# Fitting a minibinder to an NlpC/P60 domain

A cysteine sat among the strand residues of this site, which also took in a short helical stretch and several loops. The target was an NlpC/P60 domain-containing protein from Priestia koreensis, possibly just one domain of it.

Target sequence: MSTETLKNLGSPVPVSDMQPGDLVFFDTYKKDGHVGIYAGNGKFLECQGKTGVYIADMSKGYFQRKFNGRVRRI

The 76-residue minibinder faced it with its second and third helices.

Starting binder: MLSEKEQAKAELKKMKKEIKKEKSDEERLKIVTKAVKIMRKFFSKFAGAIRNGDPDYLEIAAEFLDVLNKLADELQ

Structure prediction before any mutation:
Amino acid sequence: MSTETLKNLGSPVPVSDMQPGDLVFFDTYKKDGHVGIYAGNGKFLECQGKTGVYIADMSKGYFQRKFNGRVRRI
Amino acid sequence: MLSEKEQAKAELKKMKKEIKKEKSDEERLKIVTKAVKIMRKFFSKFAGAIRNGDPDYLEIAAEFLDVLNKLADELQ
């Protein structure tokens, strides 16, 4: 999922107000290099290239460390 | 209620056709914004099933992400 177009959509949302459907951004190989869709309870939907879509956890581990606090609500 | 998944698929198909017709950045942004709003309604209504990885609901969410990914690539 391309992050350059998506990071400018909608309005910024405080992390404390995240709701399912909000876009969440991560600093992977670059700032905002990875984007997902929040699904509640610390889970988010991610796309791993052409291999598919997965539920991942942003409340711990790799994505917790890479989450940069950017949340967009359209 | 049984057609809600099919309604989401139909709307996504229409948006793919619309993005091919018009290429202005402003119009592409409108299409992406509409697609995200449809996805938000779907996630809001079925968040539990999506979180639990229910195959039927995850399939719709994956199709939606595929559409968003293609739209974002075209806007670059």
């Amino acid at each position: 999922m391309s992050t350059e177009t998506l990071k400018n959509l909608g309005s910024p949302v405080p992390v404390s107000d995240m709701q399912p459907g909000d876009l969440v951004f991560f600093d992977t190989y670059k700032k905002d290099g990875h984007v997902g869709i929040y699904a509640g309870n610390g889970k988010f939907l991610e796309c791993q290239g052409k291999t598919g879509v997965y539920i991942a956890d942003m409340s711990k581990g790799y994505f917790q460390r890479k989450f940069n606090g950017r949340v967009r609500r359209i | 209620m049984l057609s809600e998944k099919e309604q989401a698929k139909a709307e996504l198909k229409k948006m793919k056709k619309e993005i091919k017709k018009e290429k202005s950045d402003e119009e592409r942004l409108k299409i992406v914004t509409k697609a995200v709003k449809i996805m938000r309604k779907f996630f809001s209504k079925f968040a539990g099933a999506i979180r639990n990885g229910d195959p039927d609901y995850l399939e719709i969410a994956a199709e939606f992400l595929d559409v968003l990914n293609k739209l974002a690539d075209e806007l670059q």

Nothing was measured in a lab; every structure and every effect was computed. Each mutant was made from the best design so far, called the template.

## Helix 3 along the target's strands

In the T33I/L58F mutant, the predicted interaction with the target was greatly strengthened, and it became the template. Binder L58 had rested on target I55 alone, whereas F58 also covered L45 and V53. On helix 2, T33 had only grazed target L9 and I74, while I33 settled against L9. Binder I50 also picked up target L45. Both replacements plausibly buried more hydrophobic surface, though this mutant could not divide the credit.

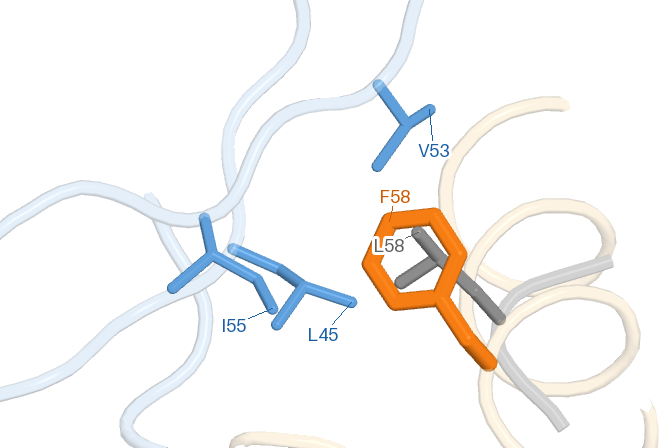
L58F beside target L45, V53 and I55, with the old side chain gray, the new one orange and target residues blue. Each close-up shows one of several predicted models, with close polar atoms joined by dashes; the discussion ignores those that don't recur across predictions.

The L65D/A72K mutant was one to drop, predicted to bind far worse. Binder L65 had nestled among target I37, L45, E46, C47 and V53, and A72 had sat against target S2. The mutant could not be placed reliably. Burying a carboxylate in that largely nonpolar patch was a likely cause, but the lysine may also have been crowded.

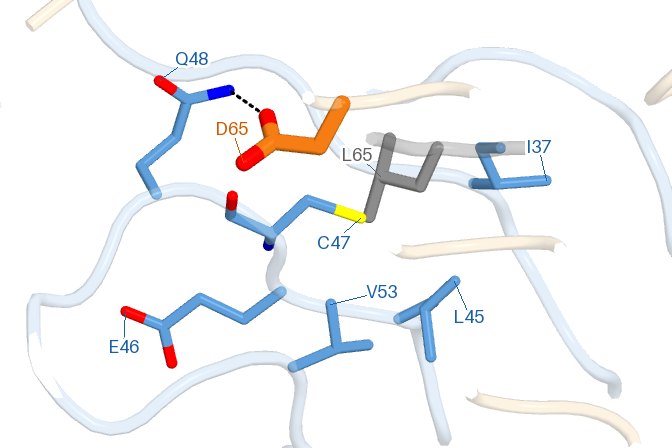
L65D among target I37, L45, E46, C47 and V53.

A62S, L68I and N69L, placed together in the template, shifted predicted binding strongly for the better and were carried forward. Position 62 stayed on target V53. L68 had lacked a consistent partner, but I68 reached target L6. N69 had leaned on target C47, whereas L69 lightly touched S2, L6, V35 and C47. Binder A72 also gained target T5 and L6, and binder M39 gained target G21. A more nonpolar face probably seated helix 3 better.

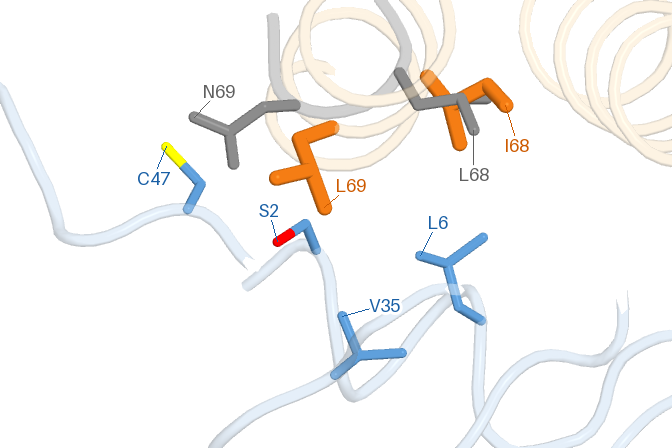
N69L and L68I near target S2, L6, V35 and C47.

## The binder's C-terminal end

The D73S/Q76D mutant was set against the template, and its predicted binding was about the same, so the template stayed. Q76 had contacted target M1 and hydrogen-bonded to its backbone; D76 instead made hydrogen bonds with target S2, E4 and T5. Position 73 remained marginal, while binder A72 lost target S2 and T5. The new polar contacts may simply have offset the lost ones.

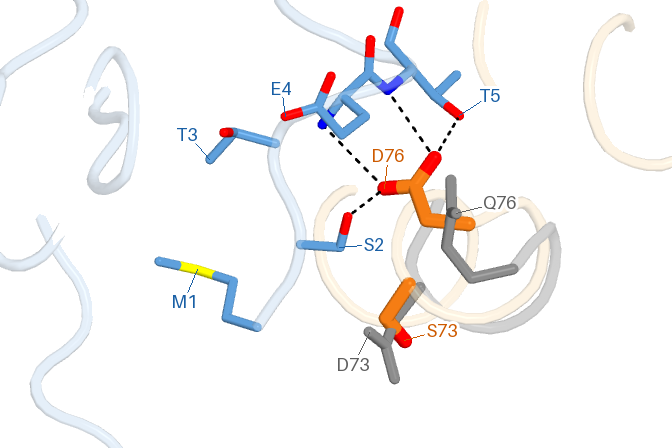
Q76D and D73S beside target M1, S2, E4 and T5.

## The middle of the interface

Compared with the template, the binder carrying V32A and F43N showed a large loss of predicted affinity. V32 had only brushed target L6 and L9, but F43 had lain across target P20, G21, I37, A39 and L45. No dependable bound arrangement emerged. Trading that broad ring for a small amide was the likelier cause, although neither replacement was tested alone.

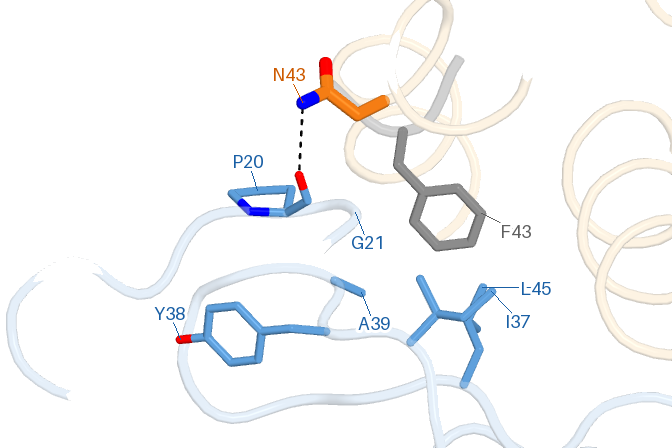
F43N among target P20, G21, I37, A39 and L45.

The F58L mutant's modelled binding fell far short of the template's. Leucine retained target I55 but gave up L45 and V53, and binder L65 lost target V53 as well. This reversal isolated position 58, suggesting that it needed the ring's reach as well as hydrophobic character.

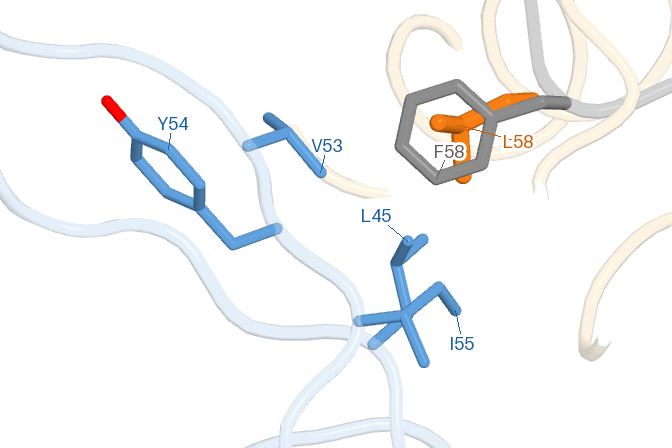
F58L beside target L45, V53 and I55.

## Around the target's N-terminal helix

In the L69K/L75Q mutant, the predicted interaction was weakened. K69 lay against target M1 and C47 in place of leucine's light contacts, while Q75 lost the hold that L75 had on target T5. Either polar side chain could have been a poor substitute for a nonpolar one.

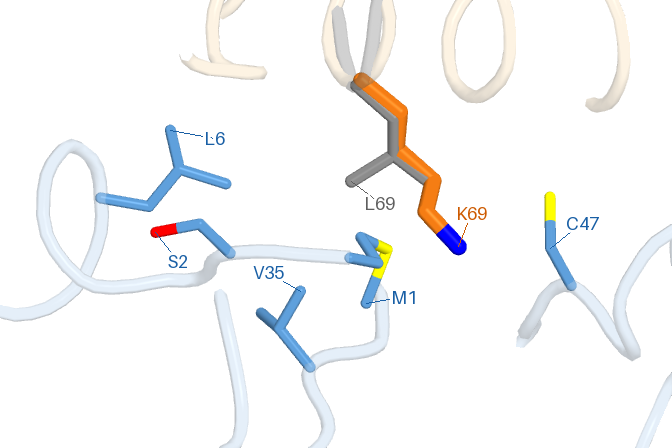
L69K near target M1, S2, L6, V35 and C47.

The L75V mutant was a keeper, expected to bind better, and became the template. Both leucine and valine rested on target T5, so the contacts did not explain the gain.

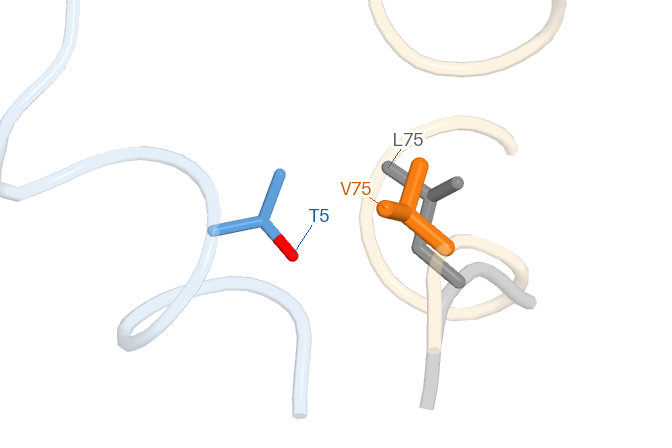
L75V beside target T5.

## The target's loops, N-terminus and cysteine

R40L, S44A and L69A, when placed in the template, shifted predicted binding sharply for the worse. R40 had lain along target G21 and R73, S44 had skimmed target P20, and L69 had lightly touched the patch around target C47. The complex no longer took a trustworthy shape. Losing polar groups by the loops or shrinking position 69 could each have contributed.

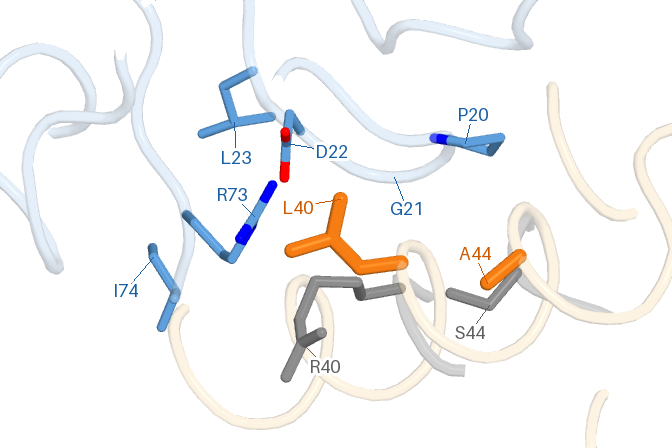
R40L and S44A laid onto the earlier design's pose, near target P20, G21, D22 and R73.

Set against the template, the D73Y mutant's computed binding was inferior. D73 had hydrogen-bonded to the backbone of target S2, whereas tyrosine merely grazed target M1 and S2. Since serine had been tolerated alongside Q76D, the ring's bulk may have mattered as much as the lost bond.

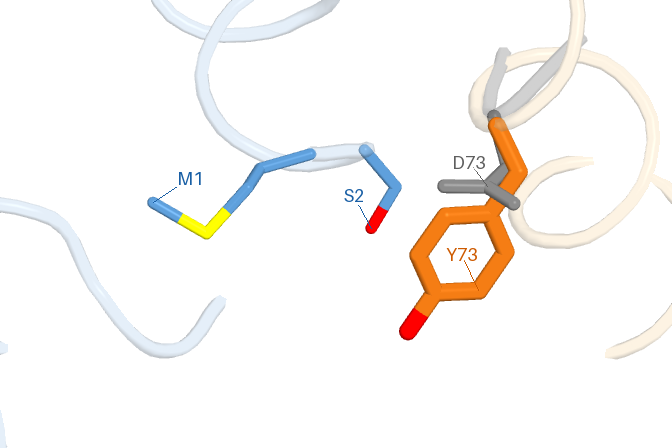
D73Y beside target M1 and S2.

Relative to the template, the binder carrying A61M and L69I showed a large drop in predicted affinity. M61 added only a faint touch on target I37 to alanine's on L45. I69 pressed on target V35 and C47 but no longer reached S2 or L6. On helix 2, binder R40 gained a salt bridge to target D22, while binder L29, M39 and R51 lost target L9, G21 and K43, respectively. Such scattered changes suggested that the binder had shifted on the site.

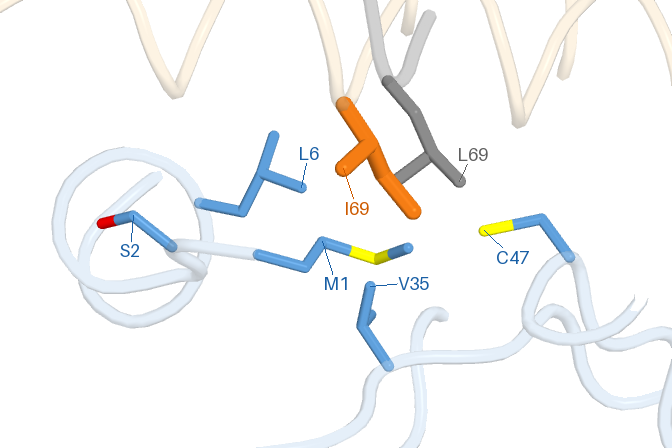
L69I near target S2, L6, V35 and C47.

The L69V mutant's predicted binding underperformed the template's by a wide margin. Of leucine's light contacts, valine kept only target S2, and binder M39 lost target G21. A shorter, beta-branched side chain probably reached too little and suited the helix less well.

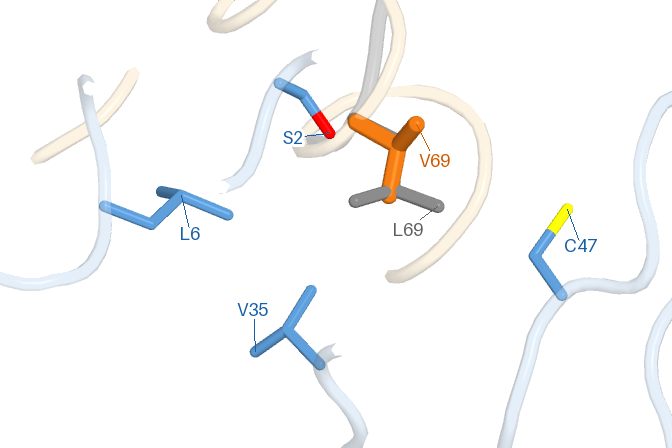
L69V near target S2, L6, V35 and C47.

## Both helices against the strands

In the R51I/D66I mutant, the modelled interaction was strengthened, and both replacements entered the template. R51 had contacted target A39, N41 and K43, with a hydrogen bond to the A39 backbone; I51 sat on target A39 and G40. D66 had scarcely met target C47 and V53, whereas I66 rested on V53. Nonpolar packing apparently outweighed losing both that bond and binder D73's bond to target S2, though the two replacements were not separated.

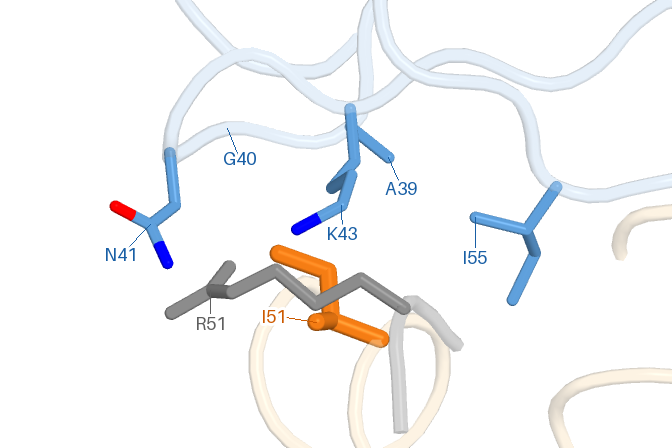
R51I beside target A39, G40, N41 and K43.

The L69F mutant was a discard, predicted to bind far worse. The ring engaged target L6 and V35 more firmly than leucine had, but lost S2 and C47, and binder I68 came off target L6. Phenylalanine may have been too large to share that space with its neighbor.

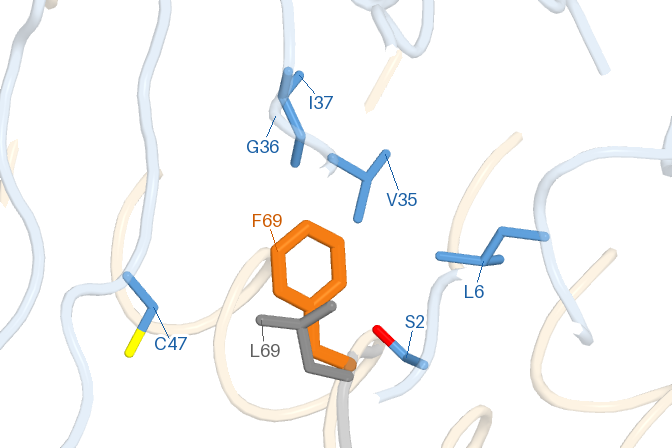
L69F near target S2, L6, V35 and C47.

K21A and M39A, placed in the template, left predicted binding about where it was and were not kept. Binder position 21, in a loop, had no lasting target contact either way. Trimming binder M39 removed its contacts with target G21 and I37, but binder I33, V36 and S44 gained target I74, L23 and P20, respectively, perhaps in compensation.

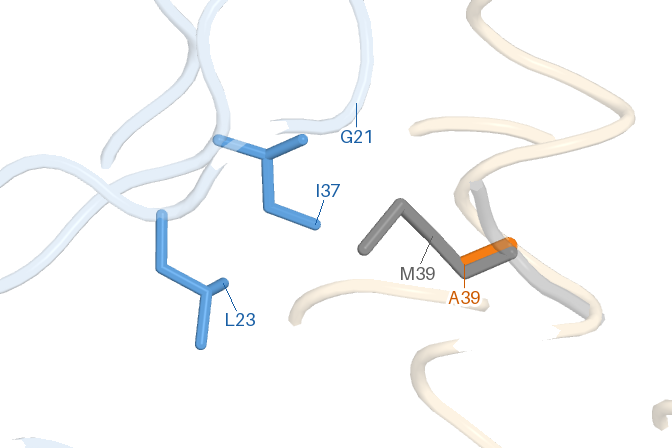
M39A beside target G21, L23 and I37.

The I50V/F58M mutant was compared with the template, and its predicted binding was far inferior. V50 grazed target L45 and I55 as I50 had, and M58 met target L45, V53 and I55 as F58 had. Those contacts did not explain the loss, although elsewhere binder M39, F43 and I51 lost target G21, L45 and G40, respectively. Given the F58L result, a rigid ring may have supported the interface better than a flexible chain, but I50V could also have contributed.

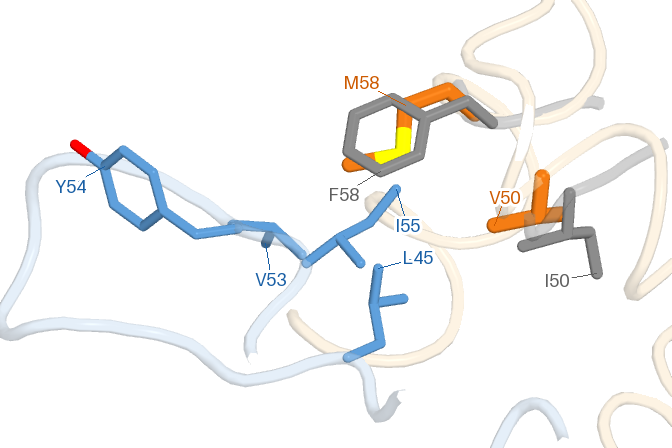
F58M and I50V beside target L45, V53 and I55.

## The whole interface

The best design was the R51I/D66I mutant, which also carried T33I, L58F, A62S, L68I, N69L and L75V. It was predicted to bind far better than the start, with a confidently modelled interface.

Final binder: MLSEKEQAKAELKKMKKEIKKEKSDEERLKIVIKAVKIMRKFFSKFAGAIINGDPDYFEIASEFLIVILKLADEVQ

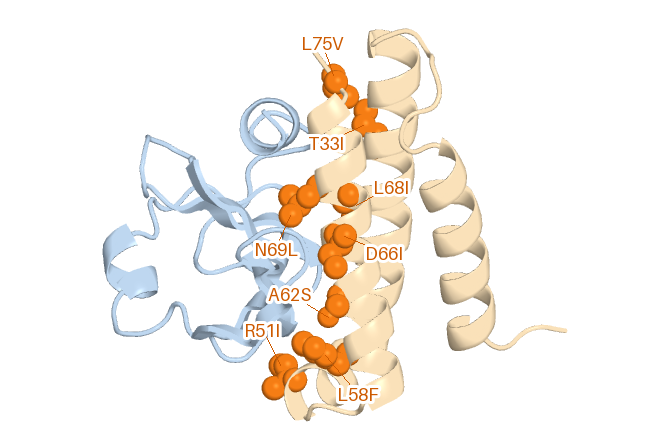
The final complex, with the target pale blue, the binder pale orange and side chains that differ from the start as orange spheres.

The predictions favored a hydrophobic face built around binder F43, F58 and L65, covering target P20, I37, L45, V53 and I55. The case for phenylalanine at 58 was the most direct, since F43 and L65 were only replaced in pairs with other positions. Around that core, the favored binder had isoleucines at 33, 51, 66 and 68, each introduced in a combined change, with a small A72 and V75 against the target's helix. Binder position 69 did best with leucine despite its light contacts, as both smaller valine and larger phenylalanine fared far worse.

The predictions argued against polar or charged side chains in the core, aliphatic substitutes for F58 and a bulky ring at binder position 73. Extra hydrogen bonds or a salt bridge at the rim were no guarantee of better predicted binding.